# A nanobody interface, residue by residue

The target was a YCII-related domain-containing protein from Micrococcales.

Target sequence, possibly one domain of the protein: MPAYLARITVSPVPDDGERFGMADALGADADHEMSDGGVIFHVLGEAPDLSAATAAGRQHAAEVLDGYTFEVEVHELP

Starting nanobody, numbered sequentially along the chain: QVQLAESGGGLVQPGGSLRLSCSASGGISGIGAMGWYRQAPGKQRELVASISGFRTDRTNYADSVKGRFTISRDNVEKRVYLEMNNLKPEDTAVYYCNARRFLSDYWGQGTQVTVSS

Here is the predicted structure of the unmutated complex.
């Protein structure tokens, strides 16, 4: 199955303990990016197509990050 | 691979109580939700209760168990519990633990709960 990268942006910026806990709960790379208004996590997965990966990424973020503002972008990897 | 182990099932009288336990092992990073489903003979598997969230637990219950069942978890050890009170014969089923990761589901082998006189 093709591989996809879910880019999950969380705002406002969580404290240090929350950021590392979020990364673990999401299954994201520990080396997350910081931005002016938040933090960016990357999660890898395989799916049959982009639509399935996007729906799953949004559901995963909603389950883990209840009570936070987040956005999800999903990109197919080569 | 995540492996799930259930315990706590058994035979109990109507009105009785049971506490189910499920532990996850293996590569447990990325499990965002855990829960319990049940399947009675001749019926489809149905959601009983689920728990998710990072810091504050978000719970969801089937209407038929609200007020009687309570889901909780130990997020450090990746264990989930189902306290079942005021059990009724219609609660008789095999109960399955479920864990959800991005694009992956994991299921336990199931534990039998029987509510009978």
């Amino acid at each position: 199955m093709p591989a996809y990268l879910a880019r999950i942006t969380v705002s406002p910026v969580p404290d240090d303990g929350e950021r590392f806990g979020m990364a673990d709960a999401l299954g994201a790379d520990a080396d997350h990016e910081m931005s002016d208004g938040g933090v960016i996590f990357h999660v890898l997965g395989e799916a049959p197509d982009l639509s399935a990966a996007t729906a799953a990424g949004r559901q995963h973020a909603a389950e883990v990050l209840d009570g936070y503002t987040f956005e999800v972008e999903v990109h197919e990897l080569p | 691979q995540v492996q799930l182990a259930e315990s706590g099932g058994g035979l109990v009288q109507p009105g009785g109580s049971l506490r189910l336990s499920c532990s996850a092992s293996g590569g447990i990073s990325g499990i965002g939700a855990m829960g319990w489903y049940r399947q009675a003979p001749g019926k489809q598997r149905e959601l009983v209760a689920s728990i998710s969230g990072f810091r504050t637990d978000r719970t969801n219950y089937a209407d038929s168990v609200k007020g009687r069942f309570t889901i909780s978890r130990d997020n450090v050890e990746k264990r989930v519990y189902l306290e079942m009170n005021n059990l009724k014969p219609e609660d008789t089923a095999v109960y399955y633990c479920n864990a959800r990761r991005f694009l992956s589901d994991y299921w336990g082998q199931g534990t039998q709960v029987t509510v009978s006189s």

All structures and binding effects described here were predicted by computation, and none was measured experimentally.

## The CDR1 and CDR2 loops

Step 1 mutated the binder's serine 29 to tyrosine and glycine 30 to leucine, and scored far below the starting design. In CDR1, Ser29 had hydrogen bonded to the side chain and backbone of target Asp24, while Gly30 had bonded to it backbone to backbone. The variant could not be placed reliably on the target. Bulky side chains may have prevented that close approach.

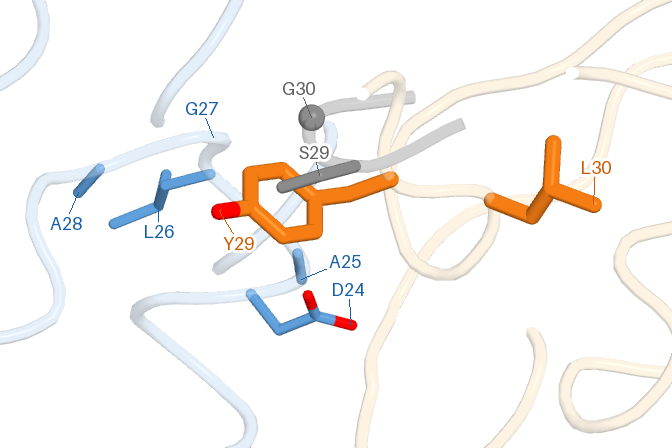
Serine 29 to tyrosine and glycine 30 to leucine near target Asp24 and Ala25, with old side chains in gray, new ones in orange and target residues in blue. Throughout, dashed lines are the polar contacts of just the one model drawn; the description keeps to bonds found in a majority of the models.

In step 2, serine 52 to aspartate and phenylalanine 54 to threonine were together predicted to weaken binding greatly. In CDR2, Ser52 had rested against target Glu63, and Phe54 against target Glu18, Gly21, Met22 and Val64. No dependable complex emerged. Repulsion between aspartate and Glu63 was one possible cause, and loss of the aromatic ring another.

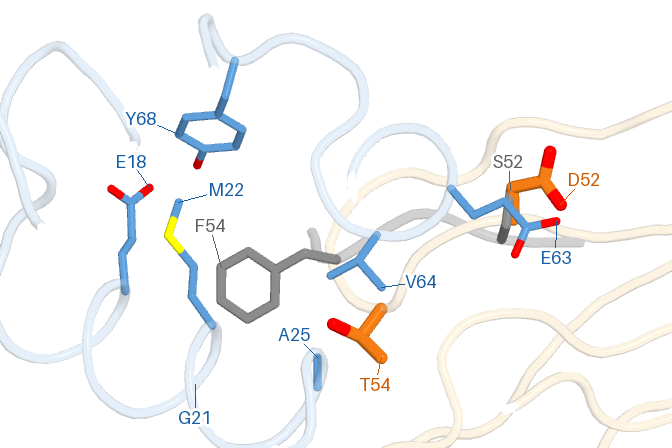
Serine 52 to aspartate and phenylalanine 54 to threonine, overlaid on the earlier pose near target Met22, Glu63 and Val64.

Step 3, arginine 55 to glycine in CDR2, scored about level with the starting design, which remained the current lead. Arg55 had lain against target Glu18 and formed a salt bridge with it, whereas glycine made no lasting contact. That charge pair apparently contributed little, as is common when water competes for both partners.

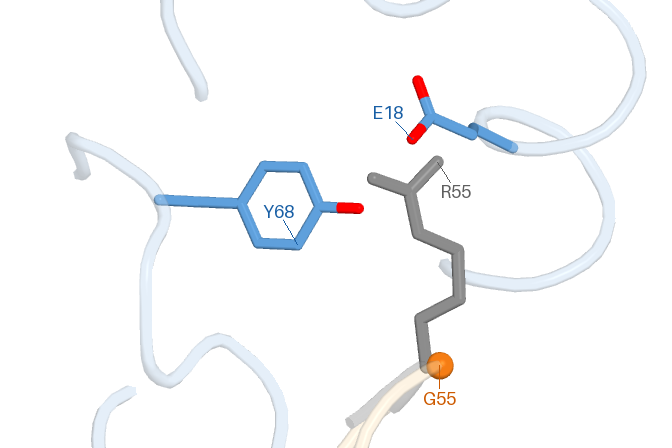
Arginine 55 to glycine, with target Glu18 and Tyr68.

## Contacts with the target's helices and strands

Step 4 combined phenylalanine 54 to histidine with leucine 103 to histidine, and heavily underperformed the current lead in silico. Phe54 had covered helical residues of the target, while Leu103 in CDR3 had lain against target Gly45, Glu46, Ala47 and Ala56. The variant had no trustworthy placement. Polar histidine may have been a poor substitute for hydrophobic packing at either site or both.

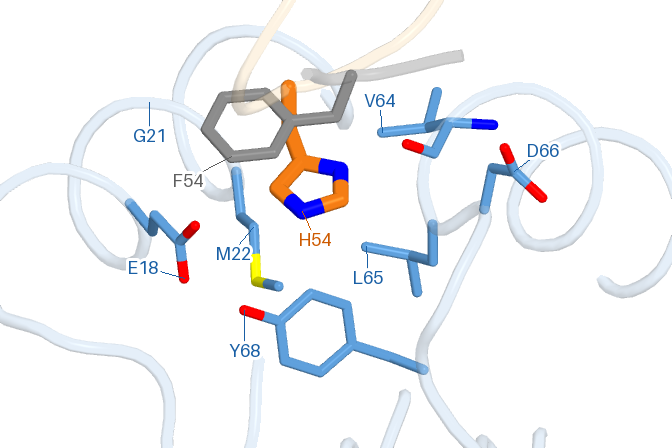
Phenylalanine 54 to histidine, with target Glu18, Gly21, Met22 and Val64.

Phenylalanine 54 to tyrosine, step 5, was predicted to improve binding and gave a new lead. Tyr54 kept the packing against target Gly21, Met22 and Val64, along with the backbone hydrogen bond to Val64. Contact with target Glu18 disappeared, and binder Thr56 gained a hydrogen bond to target Asp66. The added hydroxyl had no evident partner, so the benefit may have come from a small adjustment of CDR2 around the retained ring.

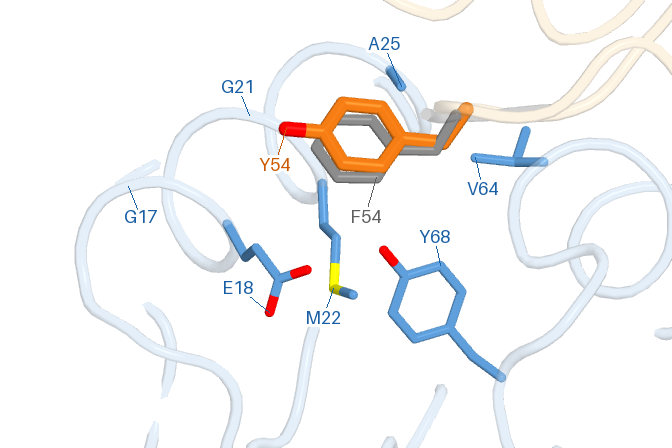
Phenylalanine 54 to tyrosine, with target Glu18, Gly21, Met22 and Val64.

Step 6 changed glycine 30 to histidine in CDR1 and scored far below the current lead. The backbone bond to target Asp24 gave way to a complex too uncertain to interpret. As a single mutation, it showed that position 30 was sensitive in its own right, perhaps because the loop needed glycine's small size or flexibility.

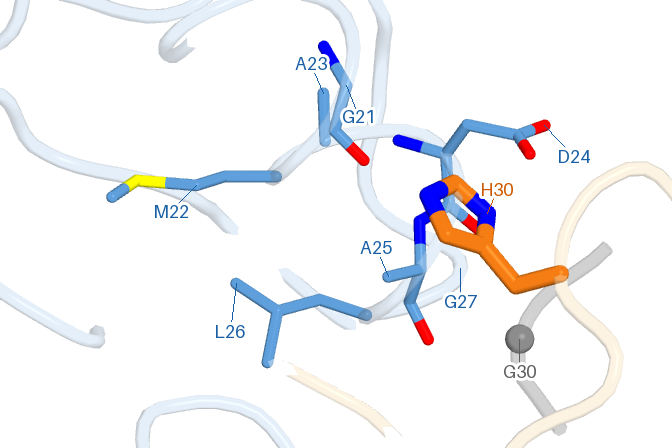
Glycine 30 to histidine, overlaid on the earlier pose near target Asp24 and Ala25.

## Around target Glu63 and the aromatic contacts

In step 7, glycine 32 to valine with arginine 100 to glycine was predicted to impair binding severely. Gly32 in CDR1 had only brushed target Ala25, His60, Glu63 and Val64, while Arg100 in CDR3 had formed a salt bridge with Glu63. No reliable arrangement was found. Valine may have crowded the interface, or losing the positive charge may have been costly.

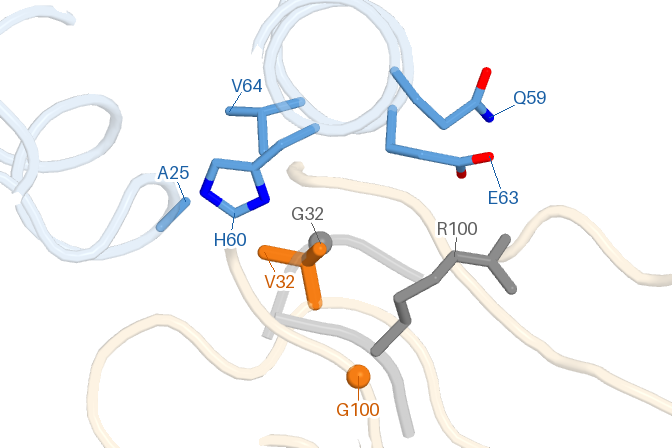
Glycine 32 to valine and arginine 100 to glycine, with target Ala25, His60, Glu63 and Val64.

Step 8, serine 52 to phenylalanine with arginine 55 to lysine, outperformed the current lead in silico, and both CDR2 mutations were carried forward. Phe52 kept the contact with target Glu63 and also reached Asp66, while Lys55 preserved the salt bridge to target Glu18. Elsewhere in the binder, Tyr54 gained contact with target Ala25, Thr56 packed against target Asp66, and Arg58 formed a salt bridge with that aspartate. The ring plausibly broadened the contact surface, but neither mutation was tested alone.

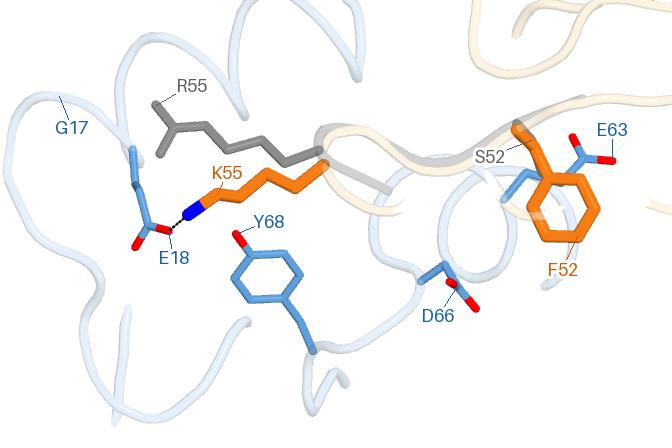
Serine 52 to phenylalanine and arginine 55 to lysine, with target Glu18, Glu63 and Asp66.

Glycine 53 to arginine, step 9, was predicted to weaken binding sharply. The backbone of this CDR2 glycine had hydrogen bonded to that of target Glu63, and the variant could not be positioned with confidence. Such closely paired main chains probably left little room for a long side chain, even one with a charge complementary to the nearby acids.

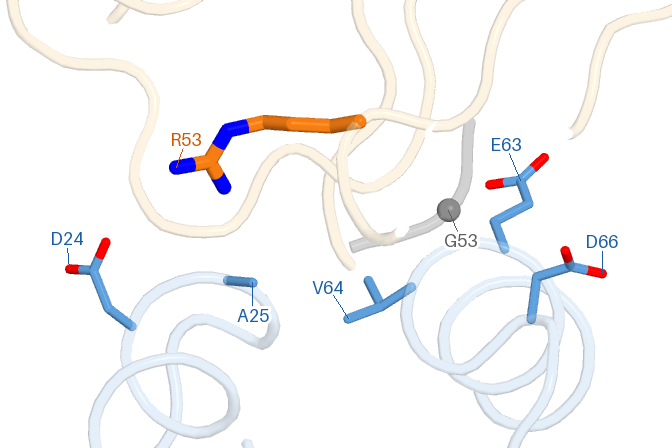
Glycine 53 to arginine, overlaid on the earlier pose near target Glu63, Val64 and Asp66.

Step 10 paired phenylalanine 52 to threonine with phenylalanine 102 to isoleucine, and scored far below the current lead. Binder Phe52 had spanned target Glu63 and Asp66. Phe102 in CDR3 had sat between the target's strand residues Ala6, Val43, Leu44 and Gly45 and its helix residues Ala56, Gly57 and His60. The variant lacked a credible binding mode. Shorter, branched side chains probably could not fill the same space, though the two effects could not be separated.

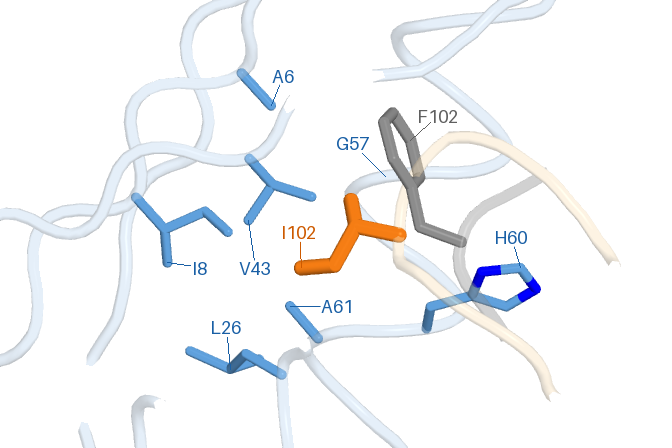
Phenylalanine 102 to isoleucine, with target Ala6, Val43, Gly57 and His60.

With tyrosine 54 to glycine, step 11 underperformed the current lead in silico by a wide margin. The CDR2 ring had covered target Gly21, Met22, Ala25 and Val64, and without it no convincing complex formed. Glycine could in principle still have made the backbone bond to Val64, which suggested that the ring's packing was important.

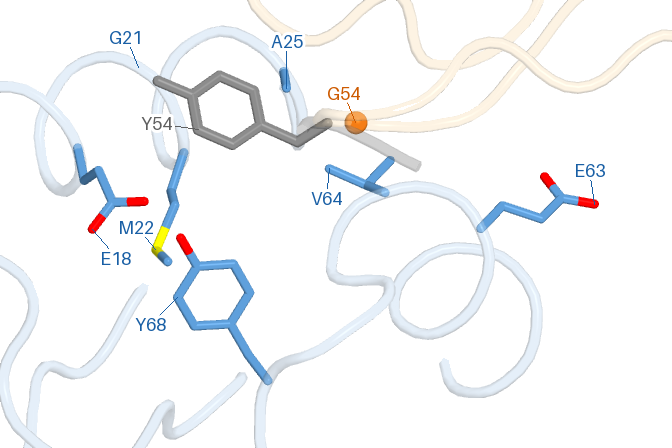
Tyrosine 54 to glycine, with target Gly21, Met22, Ala25 and Val64.

## CDR1 beside target Asp24 and Ala25

Step 12, isoleucine 31 to leucine, was predicted to impair binding greatly. Binder Ile31 had only grazed target Ala25, and the variant's placement was uncertain. The contacts did not explain so large an effect.

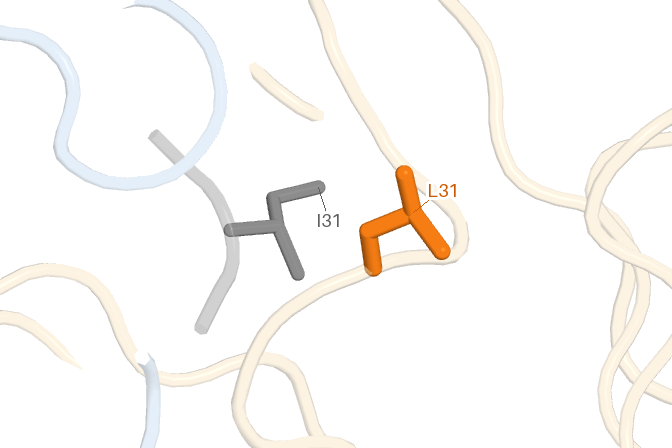
Isoleucine 31 to leucine, overlaid on the earlier pose, with no target residue near enough to draw.

Step 13 repeated glycine 30 to histidine, now alongside Phe52 and Lys55, and scored far below the current lead. Binder His30 touched target Ala25, and its backbone bonded to the side chain of target Asp24 in place of the main chain. Binder Arg101 gained a hydrogen bond to the Asp24 backbone, but Ser29 lost its own. In CDR2, Phe52 lost contact with target Asp66 and Tyr54 with target Ala25. Accommodating histidine thus appeared to disturb both loops.

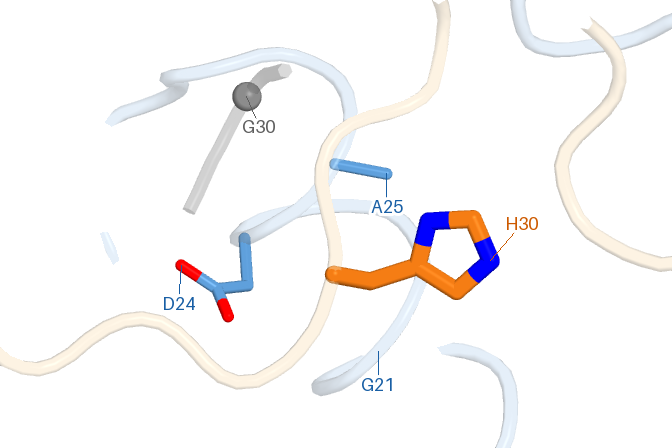
Glycine 30 to histidine near target Gly21, Asp24 and Ala25, with the earlier binder overlaid on the new pose.

In step 14, glycine 30 to leucine was predicted to weaken binding substantially. Where glycine had paired with the backbone of target Asp24, leucine yielded no reliable pose. Since a hydrophobic side chain had fared poorly just as a polar one had, geometry seemed a likelier cause than polarity.

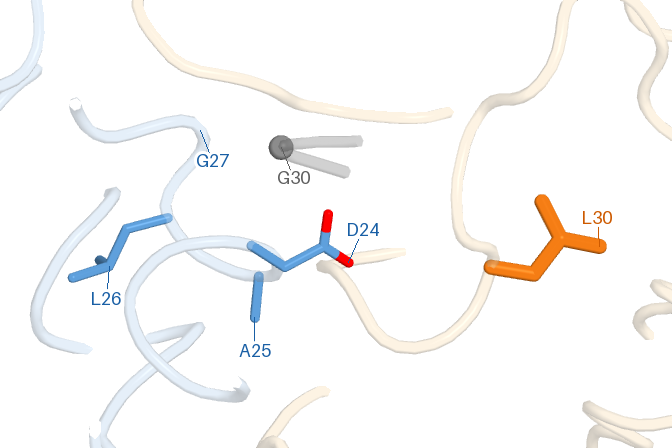
Glycine 30 to leucine, overlaid on the earlier pose near target Asp24, Ala25 and Leu26.

## Target Asp66 and the CDR3 pocket

Arginine 58 to tyrosine, step 15, greatly underperformed the current lead in silico. Arg58 in CDR2 had both packed against target Asp66 and formed a salt bridge with it, and the variant found no well-defined position. A neutral ring could not replace that charge pair, which may explain the loss.

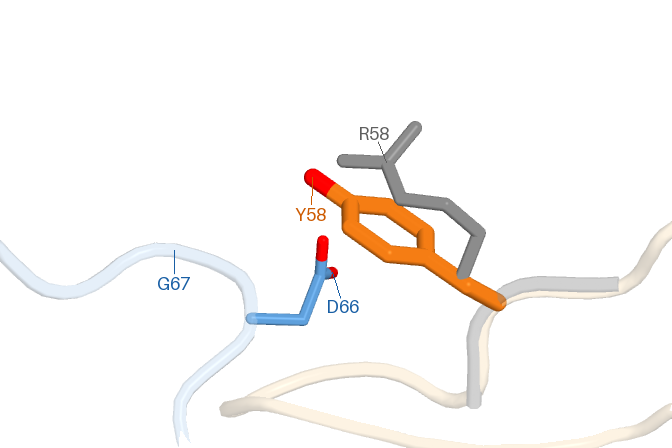
Arginine 58 to tyrosine, overlaid on the earlier pose near target Asp66 and Gly67.

Step 16, phenylalanine 102 to tyrosine, was predicted to strengthen binding and became the current lead. Tyr102 retained all the ring's contacts between the target's strands and helix, and added a hydrogen bond to the backbone of target Ala53. Binder Tyr54 lost its contact with target Ala25. The hydroxyl appeared to outweigh that loss by finding a polar partner in a largely nonpolar pocket.

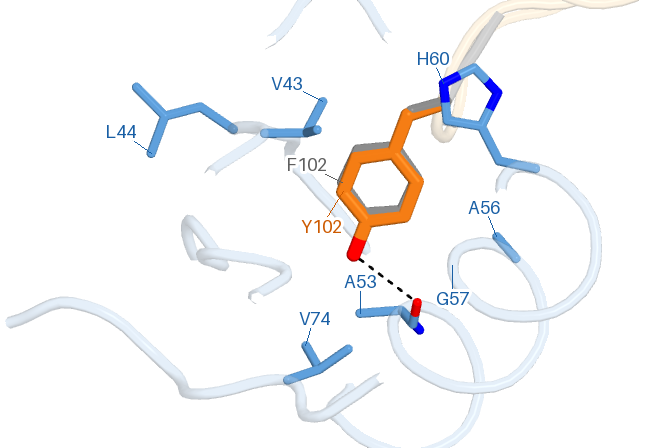
Phenylalanine 102 to tyrosine, with target Val43, Ala53, Ala56, Gly57 and His60.

## Polar contacts near target Asp24 and His60

Step 17 mutated serine 29 to valine and arginine 101 to glutamate, and scored far below the current lead. Ser29 in CDR1 had hydrogen bonded to target Asp24, while Arg101 in CDR3 had made only glancing contact with target His60. The resulting complex was too uncertain to read. Loss of the hydroxyl, or a charge reversal facing an acidic surface, could have been responsible.

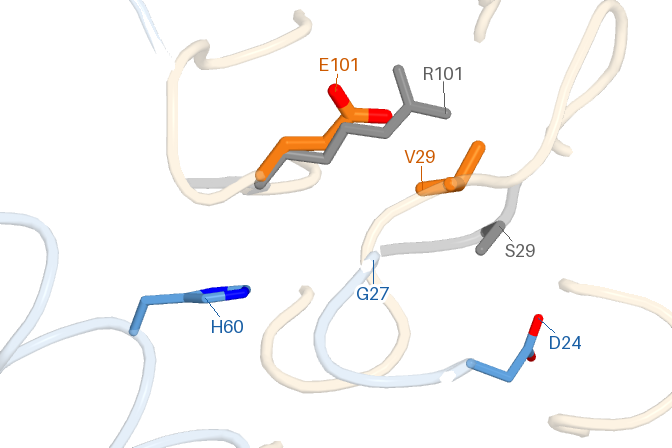
Serine 29 to valine and arginine 101 to glutamate, overlaid on the earlier pose near target Asp24, Gly27 and His60.

Glycine 30 to serine, step 18, was predicted to impair binding severely. Binder Ser30 bonded to the side chain of target Asp24 through both its backbone and its hydroxyl, but the bond between main chains was gone. Binder Ser29 also lost its bond to the Asp24 backbone, while its own backbone gained one to that side chain. Even a small residue thus rearranged the network, and the new hydrogen bonds apparently did not compensate.

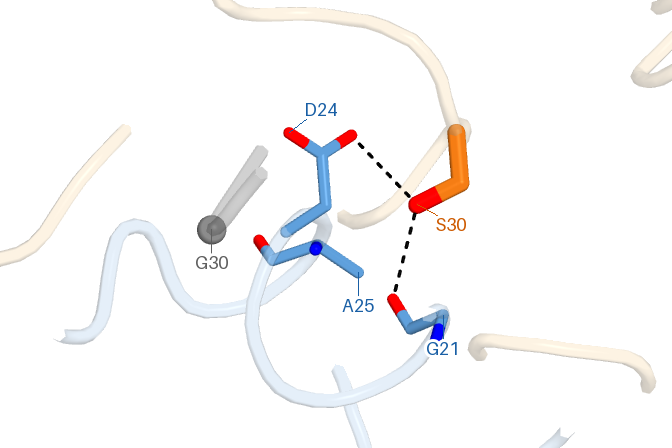
Glycine 30 to serine near target Gly21, Asp24 and Ala25, with the earlier binder overlaid on the new pose.

## The interface as a whole

The best design came from step 16 and scored far above the start, with moderate confidence in its predicted interface. It carried serine 52 to phenylalanine, phenylalanine 54 to tyrosine, arginine 55 to lysine and phenylalanine 102 to tyrosine.

Final sequence: QVQLAESGGGLVQPGGSLRLSCSASGGISGIGAMGWYRQAPGKQRELVASIFGYKTDRTNYADSVKGRFTISRDNVEKRVYLEMNNLKPEDTAVYYCNARRYLSDYWGQGTQVTVSS

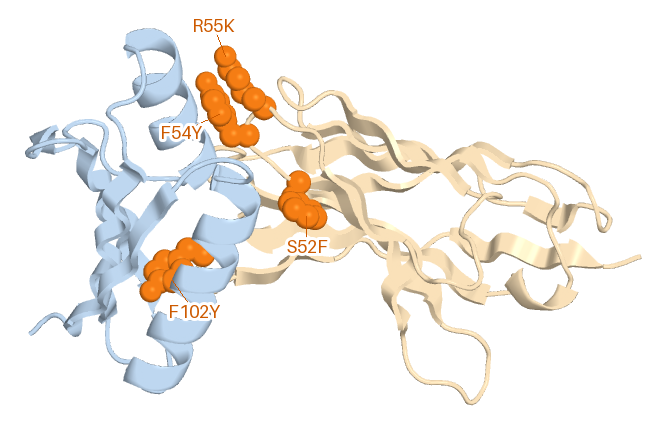
The final complex, with the target in pale blue, the binder in pale orange and side chains differing from the start as orange spheres.

The predictions favored aromatic anchors at binder positions 54 and 102, with tyrosine ahead of phenylalanine at both. Tyr54 covered target Gly21, Met22 and Val64, while Tyr102, beside hydrophobic Leu103, filled the pocket between strands and helix. Around the target's acidic Glu63 and Asp66, they favored keeping binder Arg58 and, on evidence from paired mutations only, Arg100 and a ring at position 52. Position 55 appeared tolerant, and its salt bridge was not among the final design's contacts.

The predictions also favored glycine at binder positions 30 and 53, where the backbones met, and keeping Ile31. Ser29, Gly32, Arg101 and Leu103 seemed worth preserving too, though none was changed alone. The changes to avoid were removing the anchor rings, replacing the charge at position 58, and adding side chains at the backbone-pairing glycines, even when they offered new contacts.